User: I have two sequences to work from, both numbered sequentially along the chain, so the nanobody's numbers don't follow an antibody scheme.
Target, a ribosomal L7Ae/L30e/S12e/Gadd45 family protein from Lactobacillaceae: MNNQKYLNLIGIAKRAGKVVTGEAIILNAIRKHHVALLIIASDTGQATTKKFIDKAGSYNVTYHHLITRQQLSDAIGAPRTMIGITDRGFAKKLTEIKNN
Starting nanobody: QVQLQESGGGLVQAGGSLRLSCVASGRTSSLSYAVWFRQAPGKERKFVAAIADTITMYAESVKGRFTISRDNAKNTVHLQMNSLKPEDTAVYYCHSRDFSTLADYWGKGTQVTVSS

In silico complex, binder last:
Amino acid sequence: MNNQKYLNLIGIAKRAGKVVTGEAIILNAIRKHHVALLIIASDTGQATTKKFIDKAGSYNVTYHHLITRQQLSDAIGAPRTMIGITDRGFAKKLTEIKNN
Amino acid sequence: QVQLQESGGGLVQAGGSLRLSCVASGRTSSLSYAVWFRQAPGKERKFVAAIADTITMYAESVKGRFTISRDNAKNTVHLQMNSLKPEDTAVYYCHSRDFSTLADYWGKGTQVTVSS
């Protein structure tokens, strides 16, 4: 997987207004089916990771658990441990980069 | 410091075409990452299209009508705009980000006006 392509596309998604941040906001967006892809930093604590993976699973939301908090934060331009991608086109492309 | 300059805007009839250019100059002048935004009077700046390496993305409202491309030899990114509509009227801005320094760069914009 090409990490730089993945991170660049996250940056584009953020600037395109297709990213939600904040744990409470992300949980609410998952429940409302507004999240096409959940991205959780690989170094997030086990309890938080399980909570969000379980919630994503319950709502049939794809998740990625691949990049570190530092990588995610640099791509977003602010400290972040997780984000929700709200656009299906961006989510599809991010998954394609992950799988290749 | 990177400097971005847009060009190619103007007045065009609905159904017409325009080709915008964004030229990067300065110390780190690569446009491997570039985004076009547009801003209509009194409205928020909106995403139009992006190119990052070989990946392109488009806003739904322009998909199929606009094409983003890069000319690495000239350190230039283009936005080919076909089948223009009055709702495409806006100032179009070029944006780039250097992910190694986390610096953001914006051009001054170029006006596109589509008359009915």
Where does the nanobody sit on the target?

Reply: On a mostly helical face. Target residues I12, L9 and F90 give it a greasy centre, while K5, R15 and K93 add positive charge, with N8 and D74 nearby. In the nanobody, Y33 (CDR1) and A50 (CDR2) pack on I12, and M57 (CDR2) covers L9, G89, F90 and K93. I55 (CDR2) lies against K5 and I97. In CDR3, D104 forms a salt bridge with R15, and F99 packs on N8. The structures are predicted, and the binding outcomes are computed from them; neither is measured.

User: Trial 1 is Y33->F in CDR1, which removes only a hydroxyl. What happens?

Reply: Computed binding goes up, and F33 is carried forward. Y33 packs on target I12; F33 packs on G11, I12 and R15. A likely reason is that the purely nonpolar ring suits the greasy surface around I12 better.

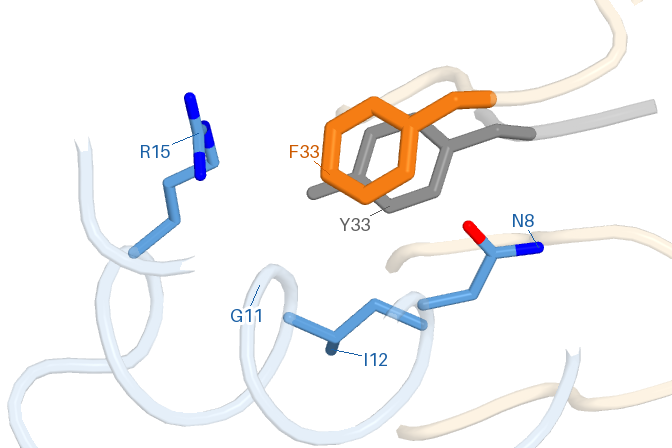
Close-up of Y33->F near target residues G11, I12 and R15, with the old side chain in gray, the new one in orange and the target in blue. In every panel, a dashed line is a polar contact in that particular model; the text goes by what most predictions agree on, which may be fewer bonds.

User: Trial 2 puts R97->Q into the best design so far. R97 is in CDR3, close to the target's R15, so two positive charges face each other. What does neutral Q do?

Reply: It underperforms in silico by a wide margin, so R97 stays. Q97 makes only slight contact with R15 and D74, and A52 and M57 lose packing elsewhere. Removing the like charge doesn't pay here, perhaps because the shorter Q reaches the target less well.

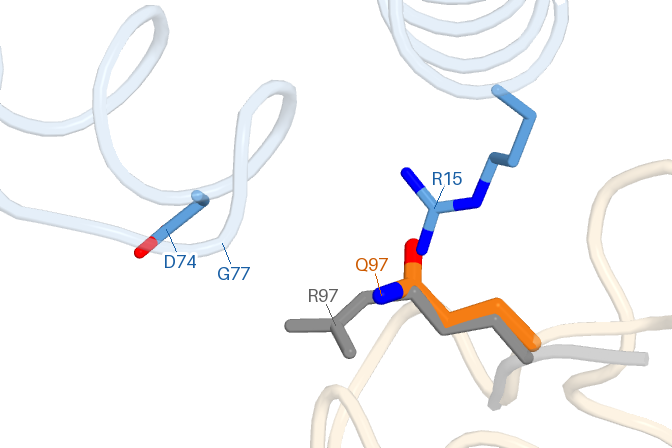
Close-up of R97->Q near target residues R15, D74 and G77.

User: Trial 3 is D104->E, also in CDR3. The charge is the same and the side chain is one carbon longer. Does the salt bridge with R15 survive?

Reply: It does, yet the variant scores below the best design so far, and D104 stays. F47 and M57 both lose their packing on target I12, while I55, R97 and F99 gain contacts. The extra length may unsettle the fit around the salt bridge, though the contacts don't settle the matter.

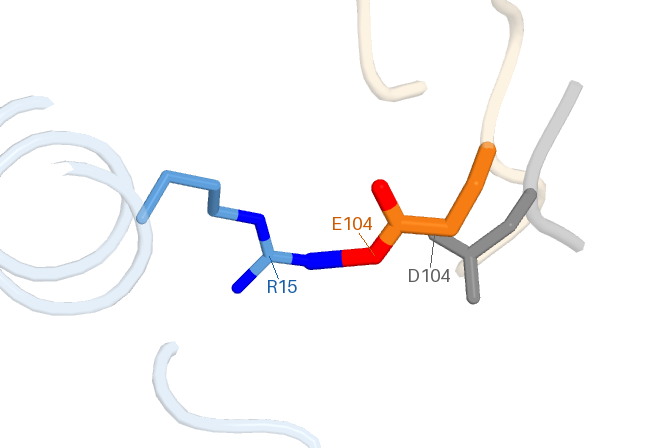
Close-up of D104->E beside target residue R15.

User: Trial 4 returns to position 33 with F33->S, a small polar side chain in place of the ring. How does it fare?

Reply: Predicted affinity is lower, so F33 remains. The ring's packing on G11, I12 and R15 shrinks to a light touch on I12. V35 and I55 pick up some contacts, but S is probably too small and polar to replace an aromatic ring on this nonpolar patch.

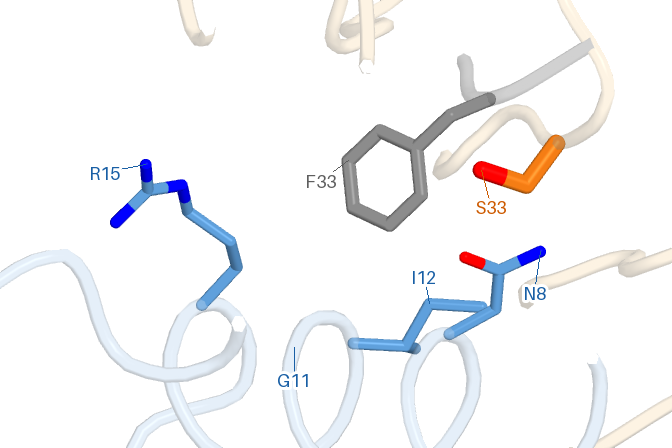
Close-up of F33->S near target residues N8, G11, I12 and R15.

User: Trial 5 combines three replacements: A52->S in CDR2, with F99->Y and D104->E in CDR3. What is the result?

Reply: Computed binding goes down sharply, and none of the three is kept. The prediction doesn't settle on how this variant docks, so there are no new contacts to compare. D104->E also loses alone, in trial 3, but this trial can't divide the blame among the three.

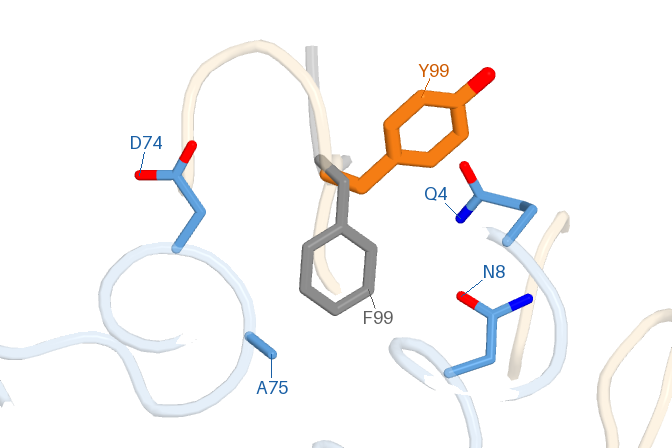
Close-up of F99->Y, laid onto the earlier design's pose, near target residues Q4, N8, D74 and A75.

User: Trial 6 is A50->K. A50 is a small CDR2 residue packed on the target's I12. Can a long, charged side chain work there?

Reply: Not in these predictions: it falls far below the best design so far, and A50 stays. No reliable docked arrangement emerges. The likely problem is a bulky positive charge where a small nonpolar side chain meets I12.

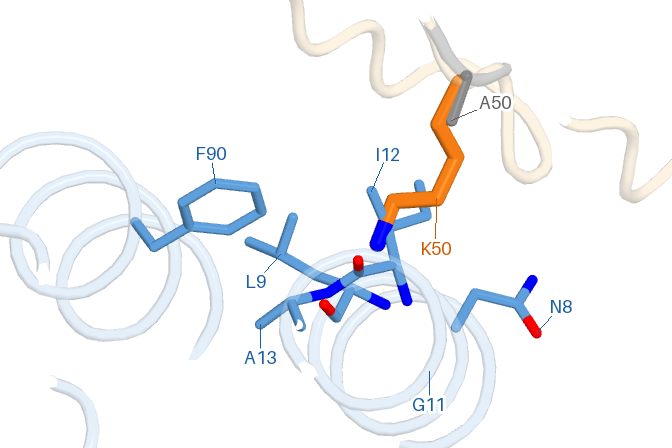
Close-up of A50->K, laid onto the earlier design's pose, near target residues L9, I12 and F90.

User: Trial 7 is M57->L, swapping one nonpolar CDR2 side chain for another. Is that a mild change?

Reply: No, it underperforms in silico by a large margin, and M57 is retained. M57 packs on L9, I12, F90 and K93, whereas L57 keeps only F90 and K93. F33 also loses G11 and R15, despite a new salt bridge between D53 and K5. The shorter, branched L may simply fit this surface less well.

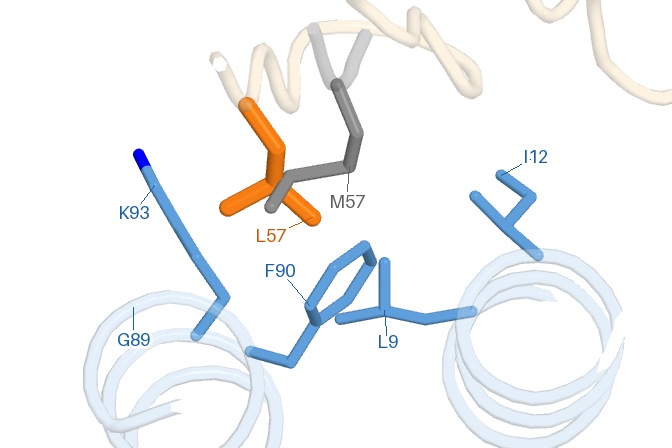
Close-up of M57->L near target residues L9, I12, F90 and K93.

User: Trial 8 tries M57->F at the same place. Does an aromatic ring do the job?

Reply: It scores below the best design so far, so M57 stays again. F57 packs on G89 and F90 but gives up L9, I12 and K93, and I55 loses K5. A stiff ring probably adapts to this surface less easily than flexible M.

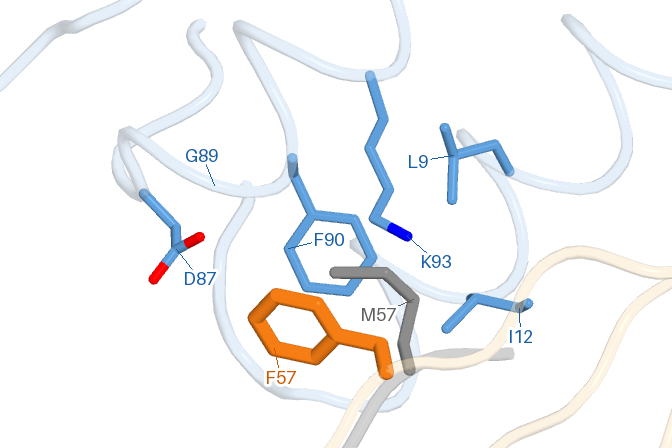
Close-up of M57->F near target residues L9, I12, G89, F90 and K93.

User: Trial 9 joins A52->S, R97->Q and D104->E. How does that set do?

Reply: Predicted affinity is much lower, and all three are dropped. Again the model gives no dependable placement to read contacts from. R97->Q and D104->E each lose when tried alone, which fits the result, but the share due to A52->S remains unknown.

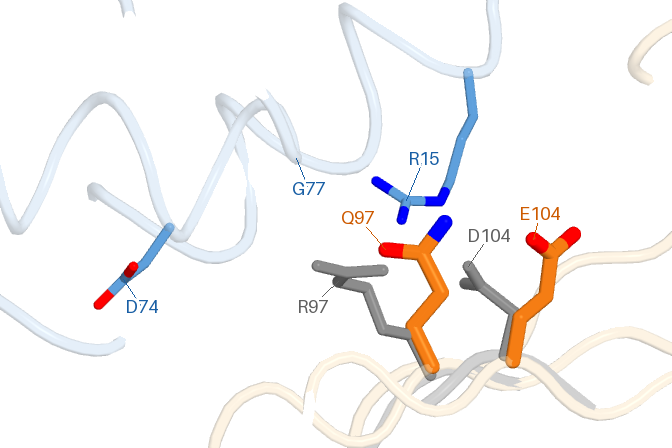
Close-up of R97->Q and D104->E, laid onto the earlier design's pose, near target residues R15, D74 and G77.

User: Trial 10 takes A52->S and F99->Y together with T54->D in CDR2. T54 hydrogen-bonds to the target's K5. What changes?

Reply: Computed binding goes up by a large step, and all three replacements are carried forward. D54 forms a salt bridge with K5, and Y99 packs on Q4, where F99 only grazes N8, D74 and A75. S52 touches N8 and I12 more lightly than A52, and M57 loses L9 and I12. Opposite charges at D54 and K5 offer a plausible reason, but the three arrive together, so none can claim the gain.

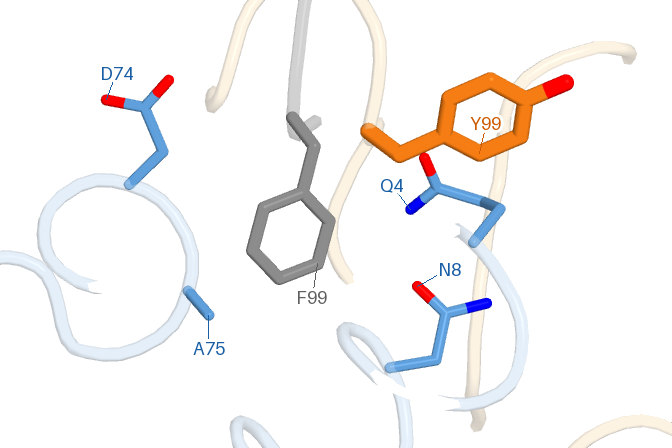
Close-up of F99->Y near target residues Q4, N8, D74 and A75.

User: Trial 11 retests R97->Q in this new best design so far. Does the changed background rescue it?

Reply: No, it still scores below, though the drop is less severe than in trial 2. R97 hydrogen-bonds to the backbone of target D74 while sitting near R15; Q97 merely brushes R15. Losing that hydrogen bond may outweigh any relief from the like charges.

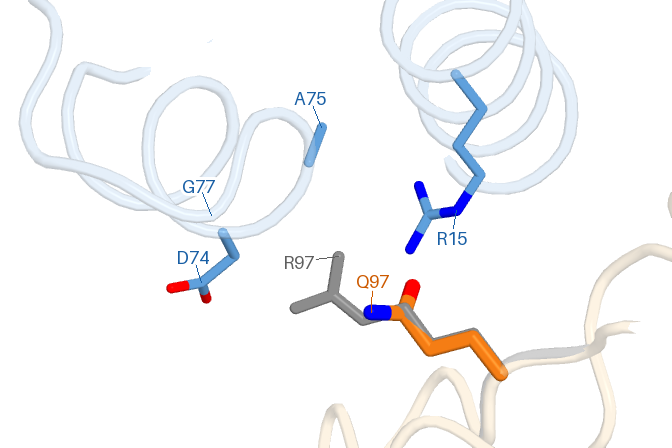
Close-up of R97->Q near target residues R15, D74, A75 and G77.

User: Trial 12 is D53->E in CDR2, again an acid made one carbon longer. D53 lightly touches the target's K5. Does reach matter here?

Reply: Computed binding stays about level, so the best design so far is unchanged. E53 makes only light contact with N2 and K5. With D54 already paired with K5, a second acid nearby may have little to add.

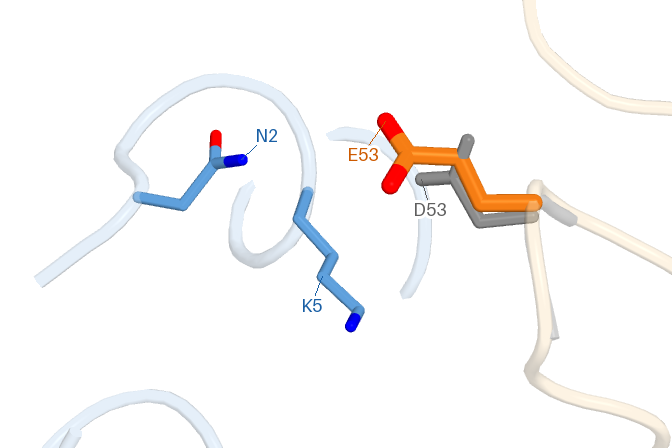
Close-up of D53->E near target residues N2 and K5.

User: Trial 13 combines S32->R and F33->L in CDR1 with D53->E. What does the set do?

Reply: It underperforms in silico by a wide margin, and nothing is kept. R32 finds no lasting contact with the target, and L33 packs on N8 and I12 but loses G11 and R15. E53 does pack on K5. Since D53->E is neutral alone, suspicion falls on the CDR1 pair, perhaps on the lost ring, but the two aren't separated.

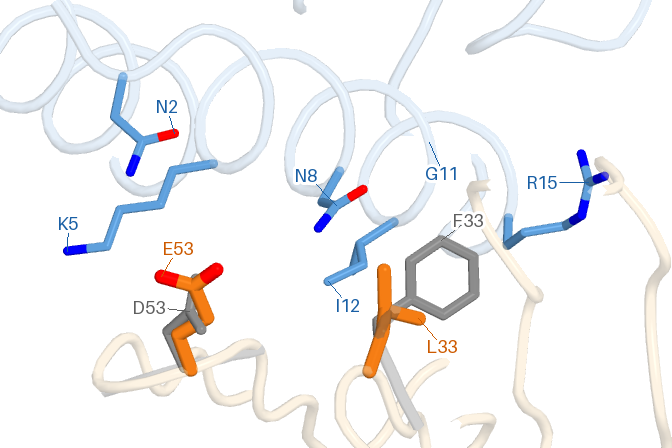
Close-up of F33->L and D53->E near target residues K5, N8, G11, I12 and R15.

User: Trial 14 pairs D53->E with S32->T and I55->F. I55 packs on K5, L9 and I97 of the target. Is a larger ring tolerated?

Reply: The set as a whole is not: predicted affinity is much lower, and S32, D53 and I55 all stay. The docked position is too uncertain to give contacts. F may be too bulky for I55's place, but S32->T changes too, so that remains a guess.

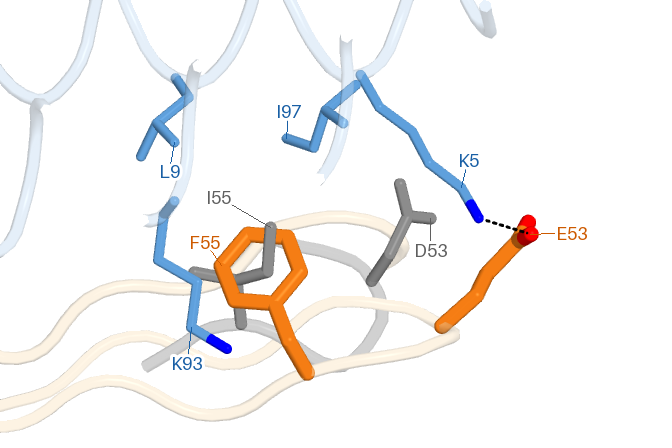
Close-up of D53->E and I55->F near target residues K5, L9, K93 and I97.

User: Trial 15 is S52->V, which puts a nonpolar, branched side chain near the target's N8 and I12. Does more grease help?

Reply: It scores below the best design so far, and S52 stays. V52 does pack on I12, where S52 makes only slight contact. Meanwhile F33 loses G11, F47 loses I12 and I55 loses L9. The added bulk may push these neighbours out of their better positions.

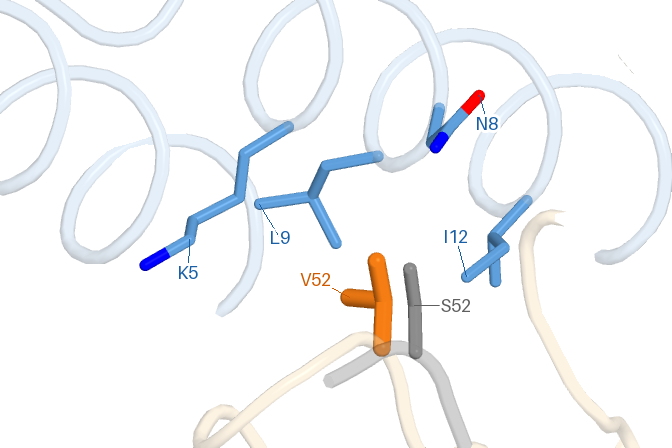
Close-up of S52->V near target residues N8, L9 and I12.

User: Trial 16 makes three CDR2 replacements at once: S52->Y, I55->L and M57->Q. How do they do?

Reply: Computed binding goes down steeply, and all three are rejected. No trustworthy pose comes out, so the contacts can't explain it. Swapping M57 for polar Q beside F90 looks unfavourable, but the trial doesn't isolate it from the other two.

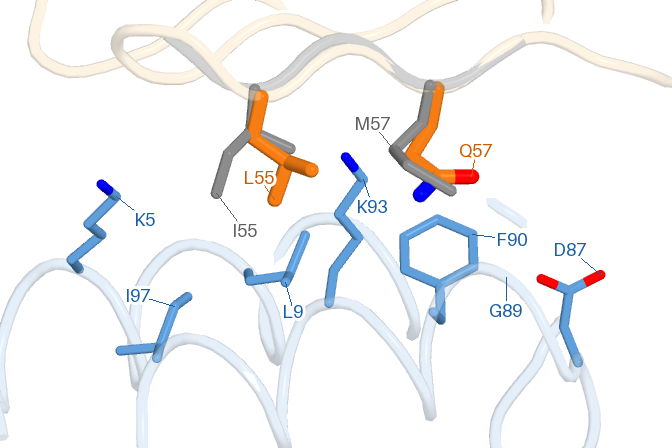
Close-up of I55->L and M57->Q, laid onto the earlier design's pose, near target residues K5, L9, G89, F90 and I97.

User: Trial 17 is D104->F, trading the acid for a ring beside the target's R15. Can packing replace the salt bridge?

Reply: Not fully: predicted affinity is lower, so D104 stays. F104 packs on R15, but the salt bridge is gone, and F47 and I55 lose contacts with I12 and L9. An uncharged ring can't neutralise R15's positive charge, which probably matters here.

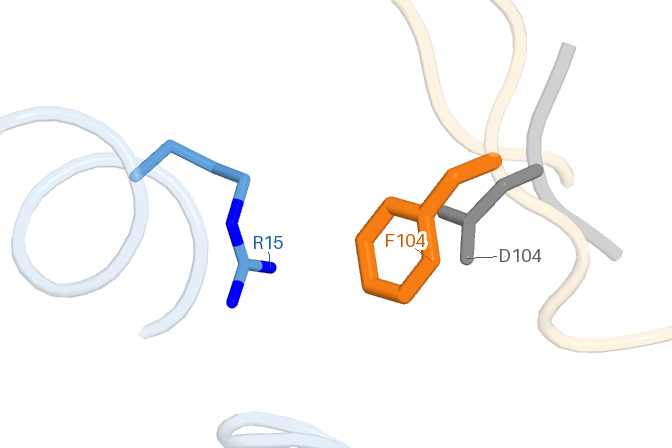
Close-up of D104->F beside target residue R15.

User: Trial 18 is S32->A in CDR1, removing a hydroxyl next to the target's N8. What follows?

Reply: It outperforms the best design so far, and A32 is carried forward. S32 only skims N8; A32 packs on it, and its backbone hydrogen-bonds to it. F33 gives up its own contact with N8. The small nonpolar side chain may allow a closer approach.

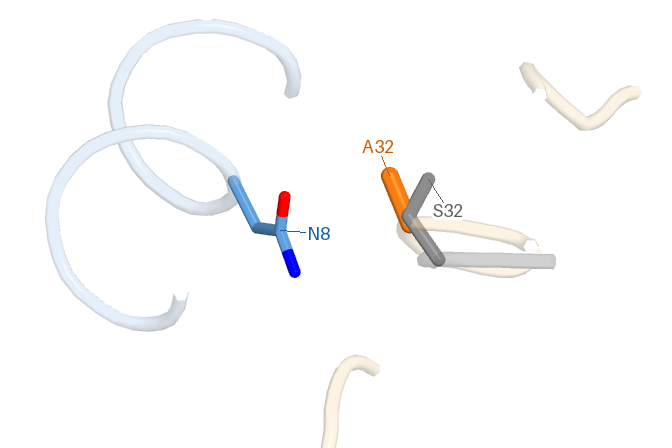
Close-up of S32->A beside target residue N8.

User: Which design ends up on top, and how does it compare with the start?

Reply: The one from trial 18 is the overall best, and it scores far above the start in silico. It carries S32->A, Y33->F, A52->S, T54->D and F99->Y.
Final nanobody: QVQLQESGGGLVQAGGSLRLSCVASGRTSSLAFAVWFRQAPGKERKFVAAISDDITMYAESVKGRFTISRDNAKNTVHLQMNSLKPEDTAVYYCHSRDYSTLADYWGKGTQVTVSS

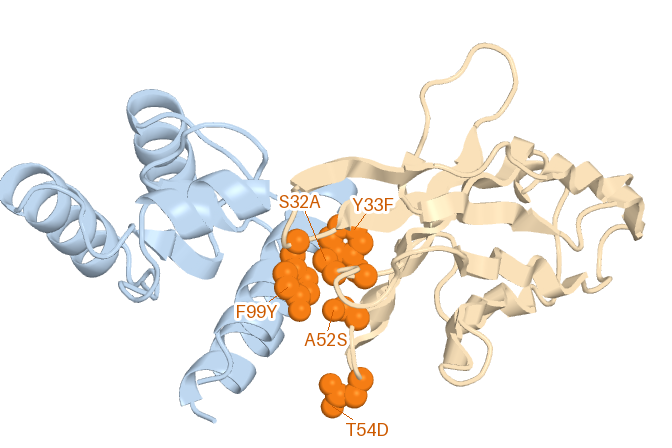
The whole final complex, with the target in pale blue, the nanobody in pale orange and the side chains that differ from the start as orange spheres.

User: What does this target want from a binder?

Reply: The predictions favor a nonpolar core ringed by well-placed charges. Against I12, they favor an aromatic ring at 33, with F above Y and S, and a small residue at 50, where K does badly. At 57, facing G89 and F90, flexible M beats both L and F. I55 covers K5, L9 and I97, and its replacements fail only in mixed sets, so keeping it is the cautious choice.

For charge, they favor D at 104 facing R15: E keeps the salt bridge but still loses, and F loses it altogether. R97 is worth keeping despite its nearness to R15, since Q loses in both backgrounds. D54 pairs well with K5, and Y99 reaches Q4, but their gain comes jointly with S52. At 53, D and E are about equal.

Small residues suit the edge near N8: A beats S at 32, and S beats V at 52. What to avoid is bulk or charge pressed against I12, and any trade of the D104 salt bridge for packing alone. All of this is computed, so whether the final design really binds remains unknown.